Side-chain replacements in a minibinder against a Paenibacillaceae GAF domain-containing protein

The binder covers a mixed surface of helices and loops on its target, a GAF domain-containing protein from Paenibacillaceae. An exposed phenylalanine and a methionine form a nonpolar patch, bordered by lysines, arginines, an aspartate and several uncharged polar residues. All structures and changes in binding described here come from computation, not experiment.

Target sequence: MTPTQIFVEEQLQQLLMRTQSDLTAIGVLDRATRKIQWYSVYGSVSNRTQRIRQQINIGLTGEVLRTGRFLQTRATKQELFDLGESIMMTEKLLHAAAWPIIFNDLQIYGTIFIGKRNEGNYNTQQIEAGTEIVHDLANFCAQYFI

Starting binder, 73 residues: MLSEEDVDRMEEVLDAALDDEGDDVESLADDVRSFLRKNPGNPEAVQQLLNLFEDLDAPDEVLEELREALRSQ

The binder meets the target mainly through its first and third helices. Every replacement is in the binder, and each variant is built on and compared with the best design so far, initially the starting sequence.

The variant combining A17Q, Q48I and D55Y ranks far lower, with no reliable pose. In the starting design, the backbone of binder Ala17 hydrogen-bonds to target Arg48, and binder Gln48 grazes target Phe81 and Asp82. Binder Asp55, in the third helix, hydrogen-bonds to target Ser86 and pairs backbones with target Arg53. Tyrosine may be too bulky there, but its effect is not isolated.

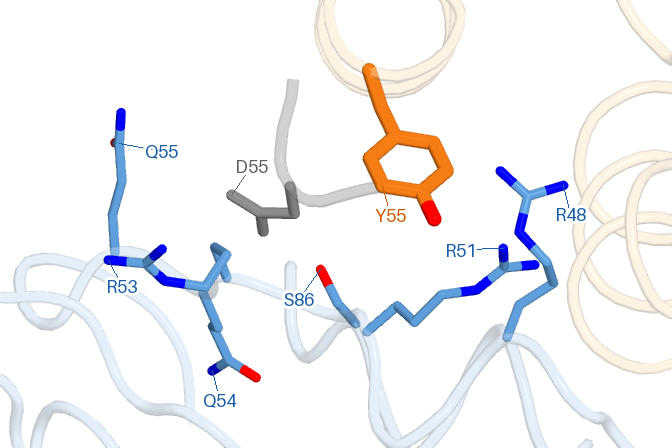
D55Y overlaid on the earlier pose near target Arg53, Gln54 and Ser86, with the old side chain gray, the new one orange and target residues blue. These views use one predicted model apiece and draw its polar contacts as dashes; a bond that most other predictions lack is treated as absent in the text.

With L2M, E4D, D15R and D55P, predicted binding is far weaker and the placement is again uncertain. Binder residues 2 and 4 originally make only marginal contact. Arginine at 15 puts a positive charge where aspartate paired with target Lys92, and proline at 55 lacks a backbone hydrogen-bond donor, so either could be responsible.

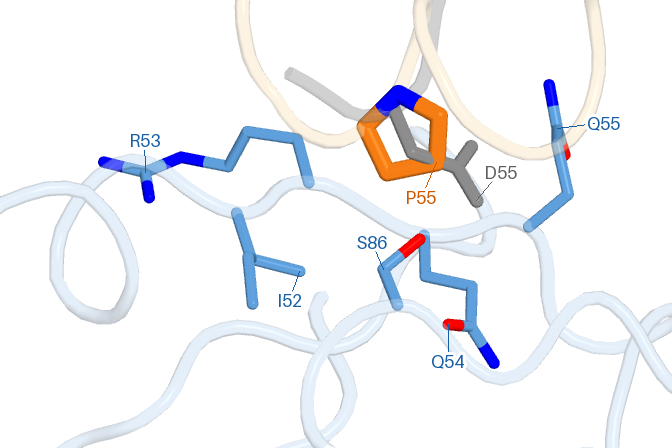
D55P beside target Arg53, Gln54 and Ser86.

L52F leaves the ranking about the same and is not kept. The ring rests against target Ser86 and Met89, as the leucine does, suggesting that this third-helix site accepts extra nonpolar bulk without rewarding it.

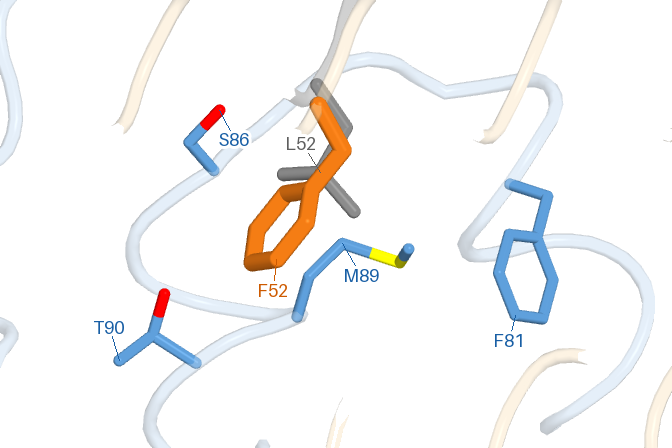
L52F among target Phe81, Ser86, Met89 and Thr90.

Together, E4Y, M10V, L18D and E44H underperform in silico. Binder Tyr4 gains contacts around target Lys77 and Phe81, Asp18 trades nonpolar contact for salt bridges to target Arg48 and Arg51, and His44 removes an acid from beside target Asp82. However, binder Val10 and Val7 lose touch with target Phe81, and binder Glu11 loses its bridge to target Lys92. These first-helix losses may outweigh the gains.

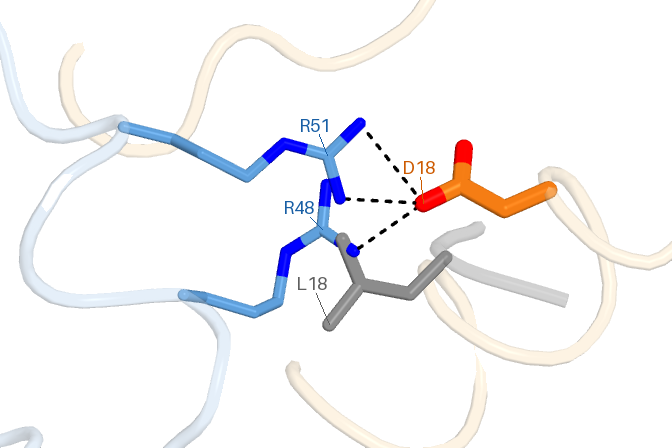
L18D near target Arg48 and Arg51, with the old binder overlaid on the new pose.

D55Q alone makes the design less likely to bind, by the model. Glutamine keeps the bonds to target Arg53 and Ser86 and reaches target Ile58, so the contacts do not explain the drop. Aspartate's short length or its charge may matter.

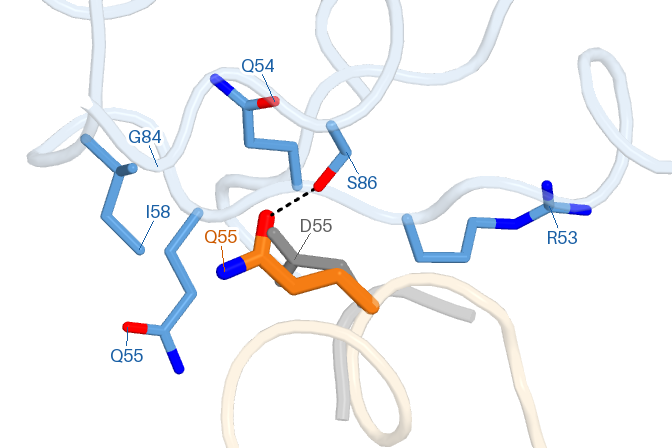
D55Q near target Arg53, Gln54, Ile58 and Ser86.

L2Y also ranks lower. Tyrosine, in the binder's N-terminal loop, lies against target Phe81 and Asp82, which leucine only brushes, and new hydrogen bonds appear elsewhere. These added contacts leave the decline unexplained.

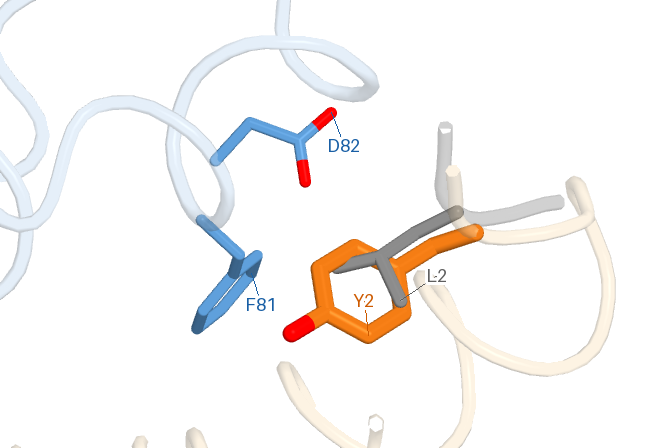
L2Y beside target Phe81 and Asp82.

For A17V, predicted binding is stronger, and this variant becomes the best design so far. The first-helix backbone still bonds to target Arg48, and binder Asp20 now forms a salt bridge with that arginine. Valine may act indirectly, by positioning the following loop.

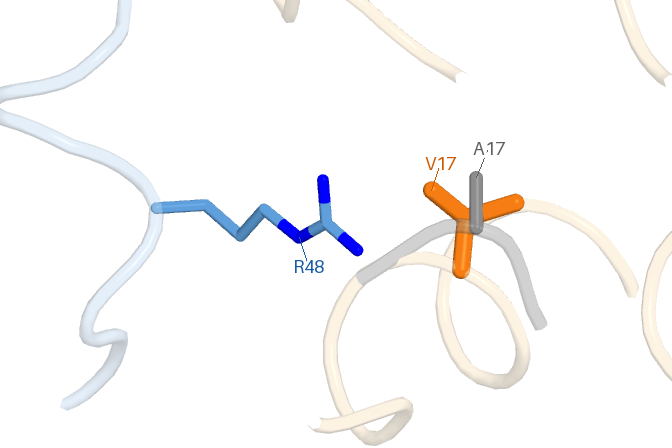
A17V next to target Arg48.

The set E11D, L14M, E44V and L49V ranks far below the A17V design. Binder Glu11 bridges to target Lys77 and Lys92, whereas the shorter aspartate holds neither bridge. Binder Met14 only skims target Phe81, and the valines at 44 and 49 make no lasting contact. Lost reach at 11 is a plausible cause, though not an isolated one.

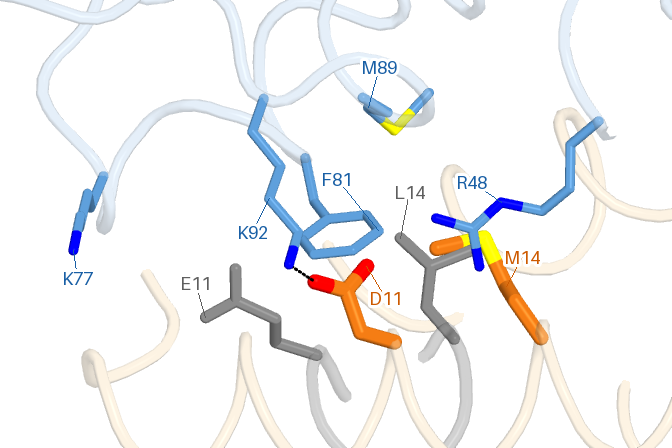
E11D and L14M near target Lys77, Phe81, Met89 and Lys92.

Combining L2Y, E44D and L52K makes binding far less likely, by the model, and yields no dependable complex. Tyrosine at 2 has already underperformed alone, and aspartate at 44 retains a charge that would repel target Asp82. Lysine at 52 brings a charge to the site by target Met89, where it may be costly to bury.

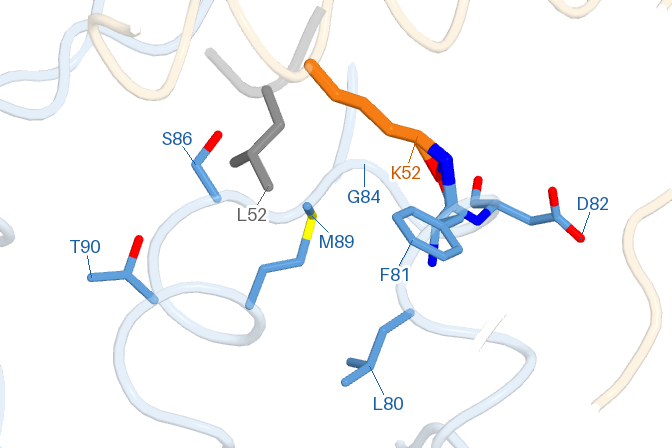
L52K near target Phe81, Ser86, Met89 and Thr90.

The variant with L2F, Q48T and L49M outperforms by a wide margin in silico, and all three replacements are carried forward. Binder Phe2 keeps a backbone bond to target Gln78 and adds contact with target Phe81 and Asp82. In the third helix, Thr48 stays against target Phe81, and Met49 makes fuller contact with it than leucine did. Binder Glu11 also meets that ring, while Asp23 takes over from Asp20 in the salt bridge to target Arg48. Better enclosure of target Phe81 may underlie the gain, but the credit belongs to the set.

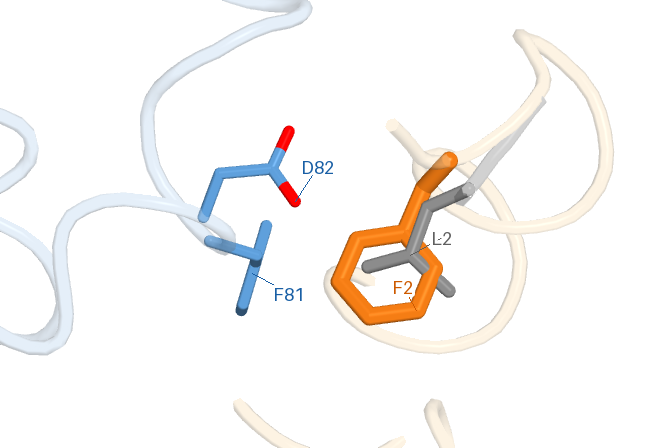
L2F against target Phe81 and Asp82.

M1S, L14V and L18W together give far weaker predicted binding. Binder Ser1 gains a hydrogen bond to target Asp82, but the smaller Val14 no longer reaches target Met89. Binder Trp18 sits against target Ser46, leaving leucine's place by target Arg48 and Thr90, and binder Val17 and Asp20 lose their backbone bonds to that arginine. The end of the first helix appears sensitive to side-chain size.

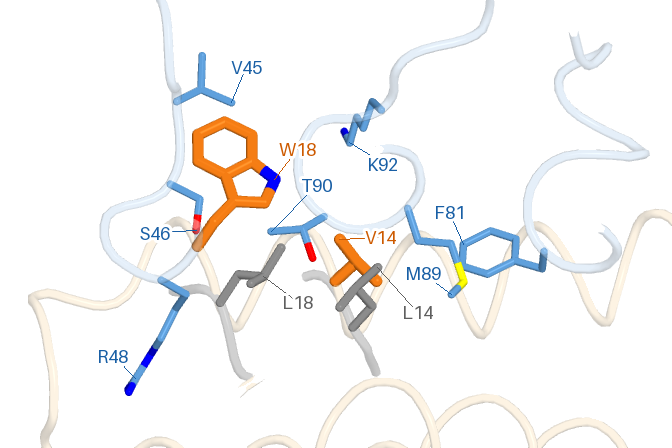
L18W and L14V near target Ser46, Arg48, Phe81, Met89 and Thr90.

A variant carrying M1G, S27A, E44R and A58I ranks higher and becomes the best design so far. Binder Arg44 forms a salt bridge with target Asp82, where the starting design offered a like charge. Gly1 gives up methionine's contact with target Gln78, Ala27 stays off the interface, and Ile58 just brushes target Arg48. Binder Glu21 also gains a hydrogen bond to target Asn47. The new charge pair is an attractive explanation, although it is not tested alone.

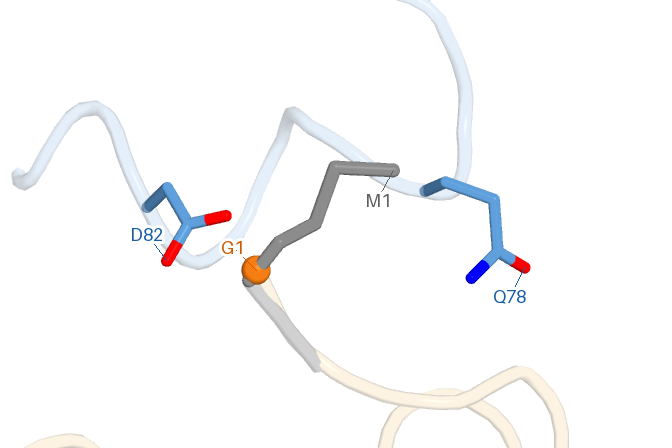
M1G near target Gln78 and Asp82.

G22K makes no appreciable difference to predicted binding and is set aside. Neither residue at this binder loop position makes sustained contact with the target, which fits the outcome.

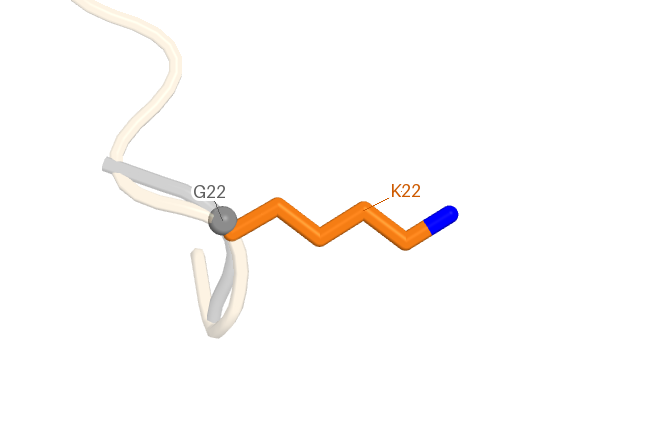
G22K, with no target residue close enough to be drawn.

With D57G, the ranking again holds about level, and aspartate is retained. Glycine removes this binder loop's salt bridge to target Arg51, so that pairing seems to contribute little.

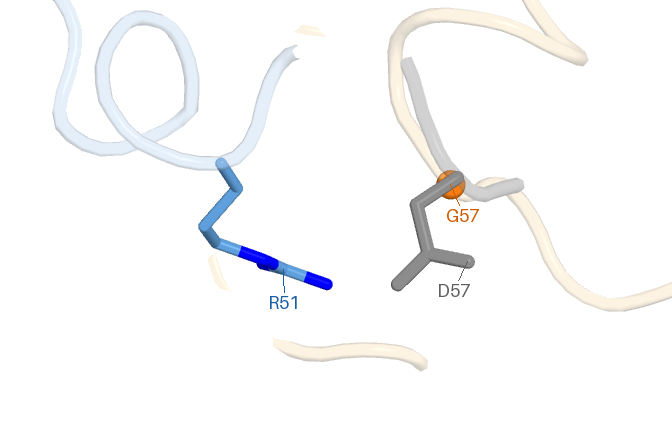
D57G near target Arg51.

L14M, D15Y and M49F jointly underperform by a large margin in silico. Binder Met14 preserves contact with target Phe81 and Met89, but Tyr15 lies against target Lys92 without the former salt bridge, and Phe49 only grazes target Phe81. Lost charge pairing and a poorer fit around the ring may both contribute.

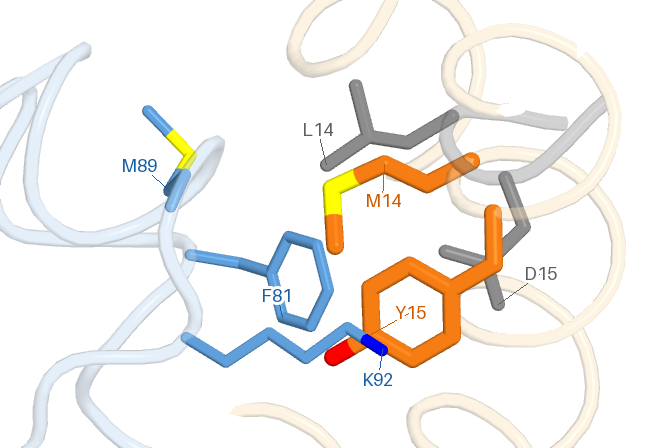
L14M and D15Y near target Phe81, Met89 and Lys92.

D55K ranks far lower, and the binder can no longer be placed with confidence. Lysine puts a long, positive side chain where aspartate bonds to target Ser86, close to target Arg53. Together with the glutamine result, this suggests a preference for a short, acidic residue.

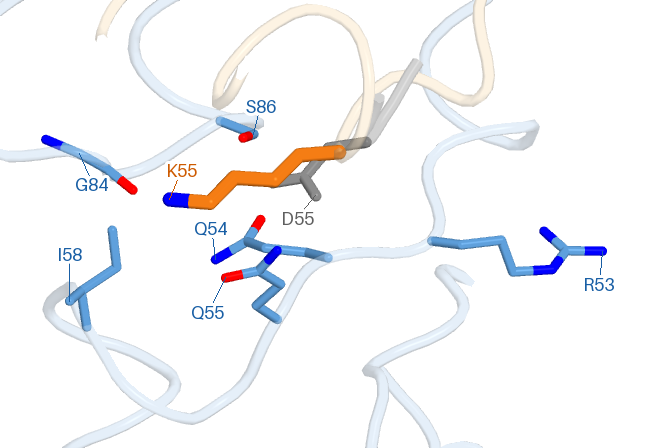
D55K overlaid on the earlier pose near target Arg53, Gln54 and Ser86.

The best design overall carries M1G, L2F, A17V, S27A, E44R, Q48T, L49M and A58I. It ranks far above the starting design, and its interface is predicted with confidence.

Final sequence: GFSEEDVDRMEEVLDAVLDDEGDDVEALADDVRSFLRKNPGNPRAVQTMLNLFEDLDIPDEVLEELREALRSQ

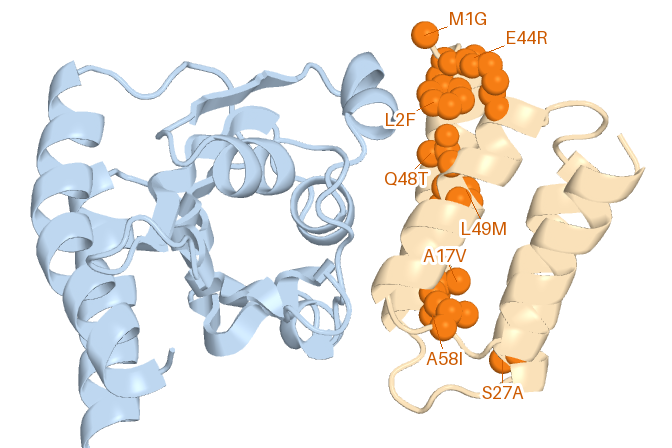
The final complex, with the target pale blue, the binder pale orange and side chains that differ from the start as orange spheres.

The predictions favor a binder that surrounds target Phe81 and Met89 with largely nonpolar side chains: Phe2, Val7, Met10, Leu14, Thr48, Met49, and leucine or phenylalanine at 52. Near target Arg48, they favor valine at binder position 17 and leucine at 18. Around the rim they favor complementary charges, with binder Glu11 facing target Lys77, Asp15 facing Lys92, Asp23 facing Arg48 and Arg51, and Arg44 facing Asp82. Binder Asp55, beside target Arg53 and Ser86, is best left alone, since every variant that changes it ranks lower, whereas positions 22 and 57 tolerate the replacements tried.

Single replacements argue against glutamine or lysine at binder position 55 and tyrosine at 2. With less certainty, combined replacements argue against shortening residues 10, 11 or 14, removing the acid at 15, placing aspartate or tryptophan at 18, putting valine or phenylalanine at 49, or introducing a charge at 52.